# Substitutions in a minibinder against a PBECR4 domain-containing protein

A helical arginine, followed directly by a second arginine in a loop, marked out this binding site on a PBECR4 domain-containing protein from Carnobacterium. The binder was a 76-residue miniprotein. All structures were modelled, and every statement about binding rested on a computed assessment of the interface, not on measurement.

Target sequence: MEINCYADINFKALLDDYRHHFSGKLLIVETNYKALAEFSIVFNEKDLPHLMGWDKIMGKKKSAEFICGLIDKNQLTLESSKKHSRFNEAKKRMLNYNFIHDCFLHNTQNVCVMTKSMKPNPLNLDIVFYREGKREAVVLGLRKDLKSGLYVPTTLHNKNINCEYNRRARTKVNKTYWKL

Starting binder: MRLDFTPADAERIDPHSPDADKFADKIWRNRDDLRSGRARFGPGSRRASLAYLDKLEAEGVFSAYAVAELKRLVRA

Structure prediction before any mutation:
Amino acid sequence: MEINCYADINFKALLDDYRHHFSGKLLIVETNYKALAEFSIVFNEKDLPHLMGWDKIMGKKKSAEFICGLIDKNQLTLESSKKHSRFNEAKKRMLNYNFIHDCFLHNTQNVCVMTKSMKPNPLNLDIVFYREGKREAVVLGLRKDLKSGLYVPTTLHNKNINCEYNRRARTKVNKTYWKL
Amino acid sequence: MRLDFTPADAERIDPHSPDADKFADKIWRNRDDLRSGRARFGPGSRRASLAYLDKLEAEGVFSAYAVAELKRLVRA
Repeated sequence: MEINCYADINFKALLDDYRHHFSGKLLIVETNYKALAEFSIVFNEKDLPHLMGWDKIMGKKKSAEFICGLIDKNQLTLESSKKHSRFNEAKKRMLNYNFIHDCFLHNTQNVCVMTKSMKPNPLNLDIVFYREGKREAVVLGLRKDLKSGLYVPTTLHNKNINCEYNRRARTKVNKTYWKL
Repeated sequence: MRLDFTPADAERIDPHSPDADKFADKIWRNRDDLRSGRARFGPGSRRASLAYLDKLEAEGVFSAYAVAELKRLVRA
């Protein structure tokens, strides 16, 4: 599923697309960066509420599992959410959903930057994929889970053009392959 | 204050390593001092830094935009 405009947004279809293509899978990424020639990304549908901003609509107390459950029951929808004061934040993130496909399914975004050593690094991101458009950049941030050593998609957001990631050394993604 | 970067440093630093970011960060952290003249590269270090930035751009480590910004600071 691709989201090209507001009319394409369907919460259930988006969650099911993420389940189909990503959730429960592991992606091996090979790079030209000697200190991290290979890293692994693990995907879980429980990451999606924060990536899409659904947690901003539902509030901090609601778990990702609870939010996904409401979506499965068609109890959290575009219609039920569109009047919420924070809806526009979620809408903007959902309009960026295709960037996740570009990075990890289509491999049309094959450059990333190492961000762990950045100062400041207020989102505590370890690896960033980003793409600049005419007016703003879309940013997908990963954190390394210290227990597993796996990287987890953590943030999807926008920044103004000429963002701080332009000053980081670019790392080329040479190859990706999926493990189930 | 004088910032140093030698041809030996350029040979030692792998462009596909954390040290490429450290090189760029050193220039960027000193940007206000470089712009004001409180810091400078000596002539040899300036030449070596500019040549290394050309290498980083040619290898795709930094964009042309990023290299141009860093070069302006090295030349300041």

In the starting model, binder residues Asp14, His16 and Pro18 met the target loop from Asn32 to Ala35. Asp21, Asp25, Trp28, Val61 and Phe62 gathered around the target's Arg167 to Arg170, while Tyr65 rested on its Asn162. Each round changed one binder residue in the reference, the best design up to that point.

## Round 1: His16Asp

His16Asp left predicted binding about level, and the starting design remained the reference. The loop histidine had hydrogen-bonded to the target's Asn32 and, backbone to backbone, to Lys34. Aspartate only grazed that loop, although the binder's Ser63 gained a hydrogen bond to target Asn166. The histidine's bonds were apparently dispensable, or their loss was offset.

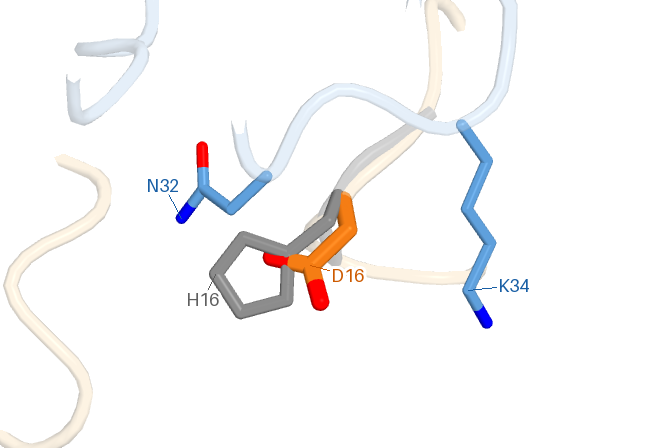
His16Asp beside target Asn32 and Lys34, with the old side chain gray, the new one orange and target residues blue. Only one of the repeated predictions is pictured each time, with dashes for its possible hydrogen bonds; the text counts only contacts that most of the models share.

## Round 2: Val61Trp

Val61Trp ranked worse and was dropped. Valine, in a binder loop, had packed against the target's Ala169 while its backbone hydrogen-bonded to that of Arg170. The variant could not be placed reliably on the target. The bulky indole may have been hard to fit where two backbones approached so closely.

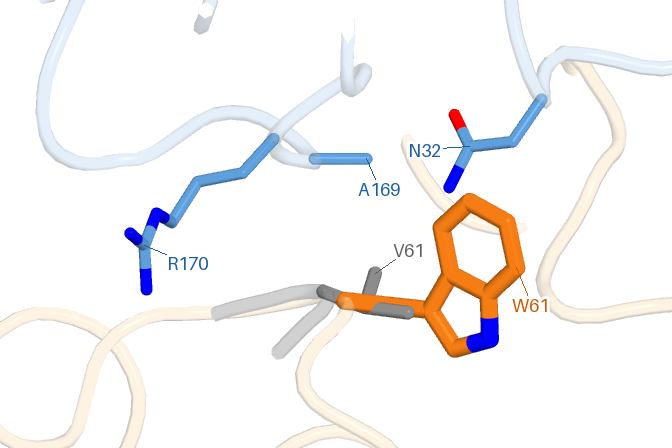
Val61Trp with target Asn32, Ala169 and Arg170.

## Round 3: Val61Ala

Val61Ala scored far below the reference, so valine stayed. Again the model found no dependable binding arrangement. Alanine can make the same backbone hydrogen bond, but offers less surface to the target's Ala169. With both a larger and a smaller residue disfavored, valine's size and branched shape seemed to matter.

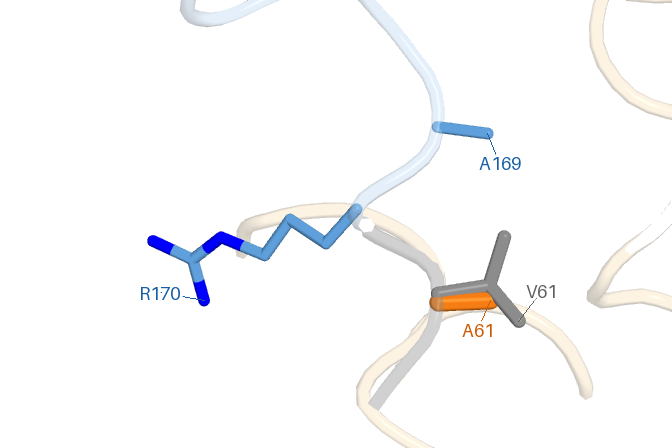
Val61Ala with target Ala169 and Arg170.

## Round 4: Trp28Gln

Trp28Gln was predicted to impair binding severely and was discarded. Tryptophan, on the binder's second helix, had lain against the target's Arg167; with glutamine, the docking became uncertain. Aromatic rings suit arginine, offering a flat face to its aliphatic chain and charged tip. A flexible amide probably could not supply that surface.

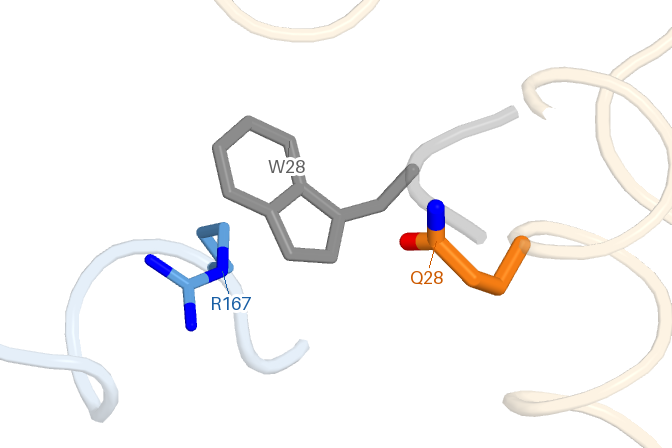
Trp28Gln near target Arg167, with the variant laid onto the earlier design's pose.

## Round 5: Ser17Pro

Ser17Pro ranked better and became the reference. Serine, at the start of the second helix, had scarcely reached the target's Tyr33, whereas proline packed against both Tyr33 and Ala169. Proline fits well at the beginning of a helix and may have steadied this turn.

Elsewhere, the binder's Ser63 and Tyr65 engaged target Asn166. Binder His16 lost its backbone bond to Lys34, and Pro18 its contact with Ala35.

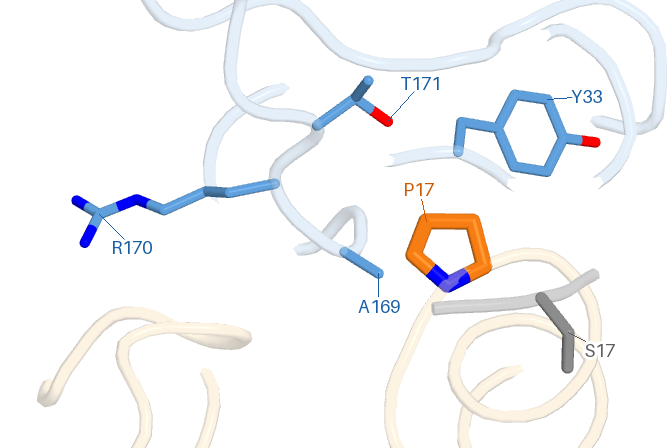
Ser17Pro with target Tyr33, Ala169, Arg170 and Thr171.

## Round 6: Ala66Val

Ala66Val gave a poorer predicted binder and was not kept. Alanine, on the fourth helix, had packed against the target's Arg167, but the larger valine made only glancing contact. Binder Ser63 lost its hydrogen bonds to target Asn166, and Tyr65 left Asn162. The branched side chain may have nudged this helix away from the target.

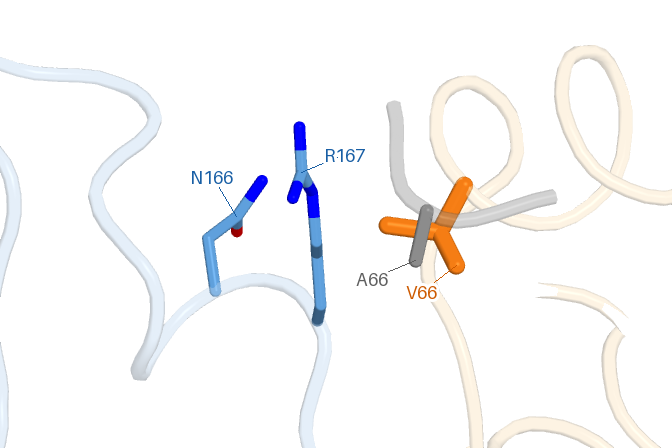
Ala66Val with target Asn166 and Arg167.

## Round 7: Pro17Asn

Pro17Asn scored about even with the reference, which kept its proline. Asparagine gave up the packing on target Tyr33 and Ala169 and merely brushed Tyr33 to Ala35. The binder's His16, however, packed on target Asn32 and recovered its backbone bond to Lys34, perhaps compensating. Proline was not the only acceptable residue here.

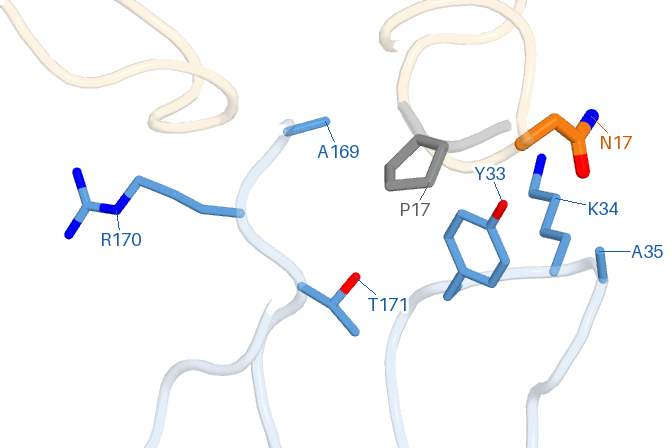
Pro17Asn with target Tyr33 to Ala35 and Ala169 to Thr171.

## Round 8: Pro18Tyr

Pro18Tyr was predicted to improve binding and was carried forward. In the reference, this second-helix proline had packed only on the target's Tyr33. Tyrosine extended across Tyr33, Lys34 and Ala35, and that broader cover plausibly contributed to the gain.

The salt bridge to target Lys34 also passed from the binder's Asp14 to Asp19. Binder Pro17 reached target Thr171 and Asp25 hydrogen-bonded to Ser117, while Phe62 lost its packing on Arg167.

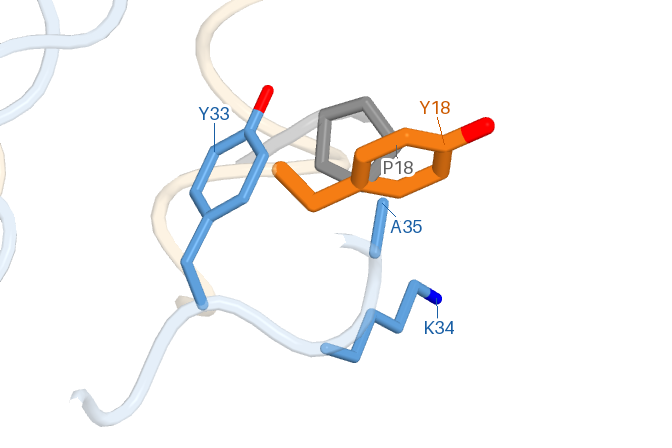
Pro18Tyr with target Tyr33, Lys34 and Ala35.

## Round 9: His16Asn

His16Asn made the design more likely to bind, by the model, and joined Pro17 and Tyr18 in the reference. By now histidine had only a faint contact with the target's Asn32. Asparagine hydrogen-bonded to the backbone of both Asn32 and Lys34 and packed on Lys34.

Its amide can donate as well as accept hydrogen bonds, which suits an exposed backbone. The aspartate of round 1 could only accept them through its side chain, though it was tried with different neighbors.

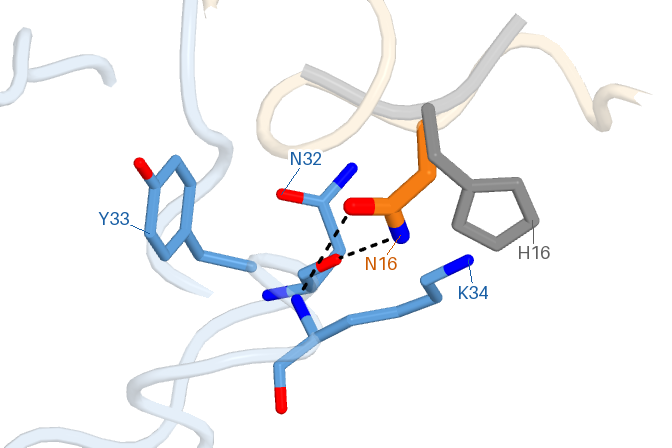
His16Asn with target Asn32, Tyr33 and Lys34.

## Round 10: Leu3Ile

Leu3Ile ranked alongside the reference and was not adopted. Neither residue, in a loop near the binder's N-terminus, made lasting contact with the target, so little effect was to be expected from exchanging these similar side chains.

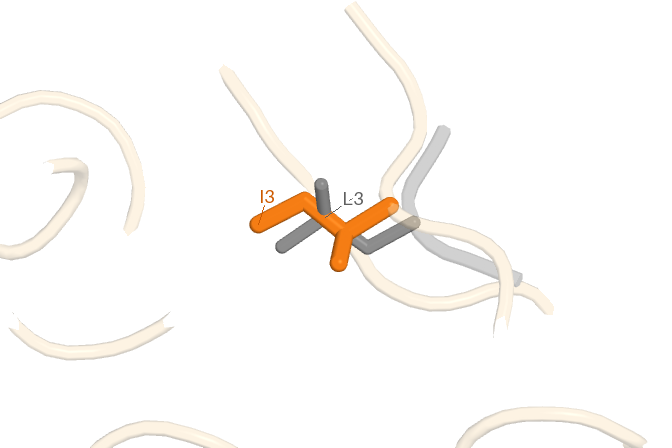
Leu3Ile, with no target residue close enough to be drawn.

## Round 11: Trp28Phe

Trp28Phe made no appreciable difference to predicted binding, and tryptophan was retained. Phenylalanine packed on the target's Arg167 as the indole had. Set beside the glutamine result, this suggested that the position needed an aromatic face, but not tryptophan's second ring or its nitrogen.

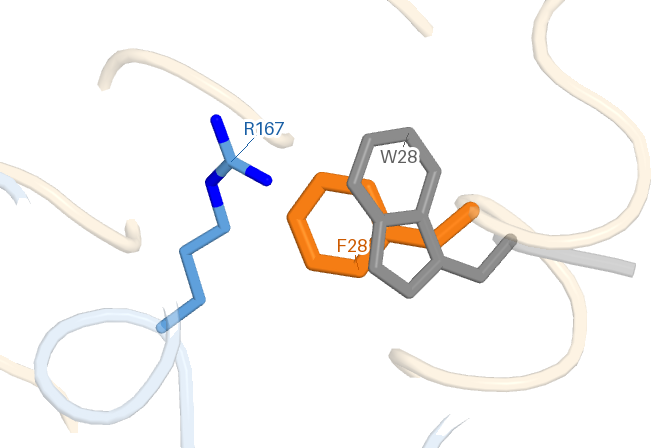
Trp28Phe with target Arg167.

## Round 12: Phe62Ile

Phe62Ile ranked far worse and was rejected. The loop phenylalanine had packed on the target's Arg168 and Ala169; isoleucine reached only Ala169. Binder Asn16 also lost its hydrogen bonds to the backbone of target Asn32 and Lys34, and a new salt bridge from binder Glu69 to Arg167 did not make up the deficit. Hydrophobicity alone seemed insufficient, with the ring probably needed to cover Arg168.

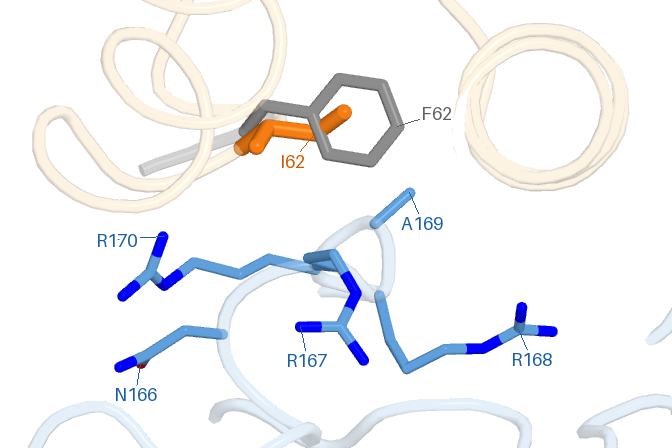
Phe62Ile with target Asn166 to Arg170.

## Round 13: Ala20Asp

Ala20Asp scored well below the reference, and alanine stayed. Both residues, on the second helix, only skimmed the target's Ala169, so direct contacts did not explain the large drop. Binder Asn16 lost its bonds to the target backbone, and Pro17 its packing on Asn32. An extra negative charge between the binder's Asp19 and Asp21 may have disturbed this segment.

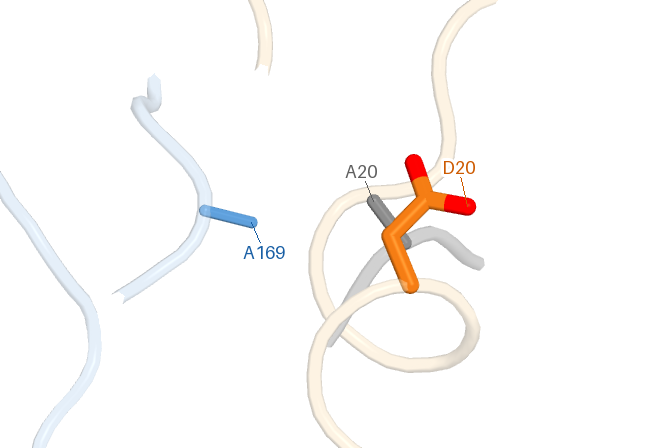
Ala20Asp with target Ala169.

## Round 14: Pro17Asp

Pro17Asp produced a much poorer predicted binder and was set aside. Proline had been nestled against the target's Asn32, Tyr33 and Thr171, but aspartate hardly met Tyr33 and Lys34. The neighboring Asn16 exchanged its hydrogen bonds for different ones and stopped packing on target Lys34. Since neutral asparagine had been tolerated in an earlier design, the charge was a plausible cause.

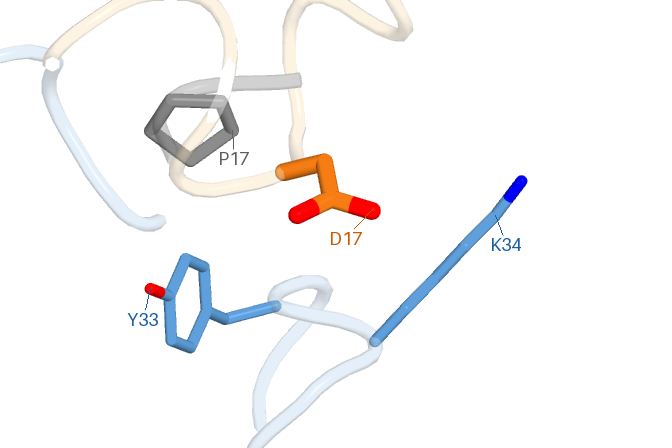
Pro17Asp near target Tyr33 and Lys34, with the old binder laid onto the new pose.

## Round 15: Pro17Lys

Pro17Lys left the design far less likely to bind, by the model, and proline again stayed. Lysine kept only the packing on target Tyr33. Binder Asn16 lost both bonds to the target backbone, and Tyr18 came off target Lys34. With either charge disfavored, this position appeared to prefer a compact, neutral residue.

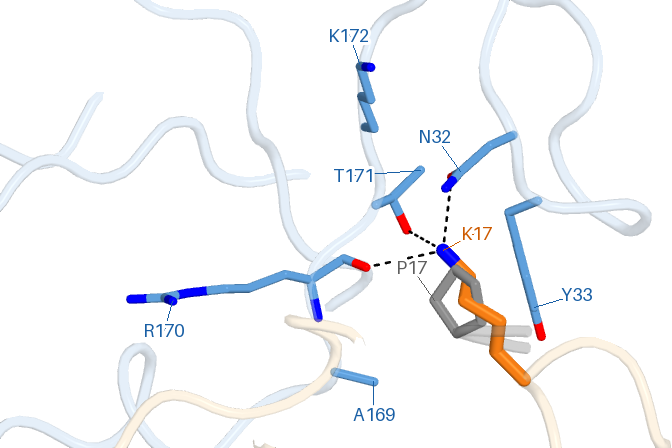
Pro17Lys with target Asn32, Tyr33 and Ala169 to Lys172.

## Round 16: Ile13Phe

Ile13Phe scored much like the reference and was not taken up. Neither side chain at this loop position touched the target consistently. The binder's Asp14 regained its salt bridge to target Lys34, without any evident predicted benefit.

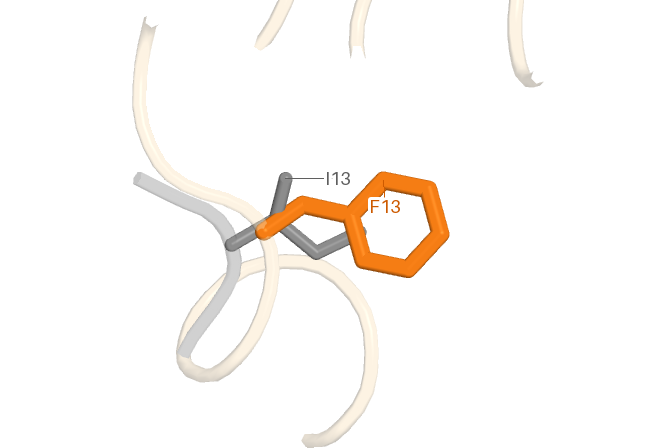
Ile13Phe, with no target residue near enough to be drawn.

## His16Asn/Ser17Pro/Pro18Tyr

The best design was the one reached in round 9, with three adjacent substitutions. It ranked far better than the start, and its interface was predicted with confidence.

Final binder: MRLDFTPADAERIDPNPYDADKFADKIWRNRDDLRSGRARFGPGSRRASLAYLDKLEAEGVFSAYAVAELKRLVRA

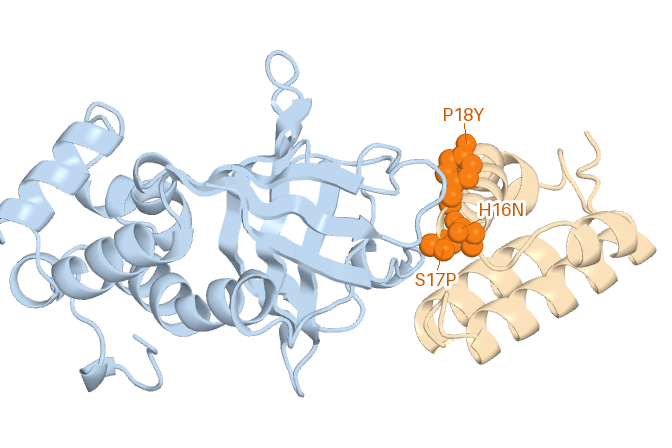
The whole final complex, with the target pale blue, the binder pale orange and the side chains that differ from the start as orange spheres.

## What the predictions favored

Along the target's Asn32 to Ala35 loop, the predictions favored a backbone-bonding amide at binder position 16, proline at 17 and a broad aromatic residue at 18. Asparagine had matched proline at 17 before the neighboring positions changed.

At the target's Arg167 to Arg170, they favored aromatic rings against the arginines: tryptophan or phenylalanine at binder position 28, and phenylalanine at 62. Valine suited position 61, against target Ala169, and alanine suited 66, against Arg167.

The final model also had salt bridges from binder Asp19 to target Lys34 and from Asp21 and Asp25 to Arg168, with binder Ser63, Tyr65 and Glu69 meeting the Asn162 to Arg167 region. These positions were never varied, so their importance remained untested.

The predictions argued against either charge at 17, aspartate at 20, replacing the rings at 28 or 62 with non-aromatic residues, making 61 much larger or smaller, and adding branched bulk at 66.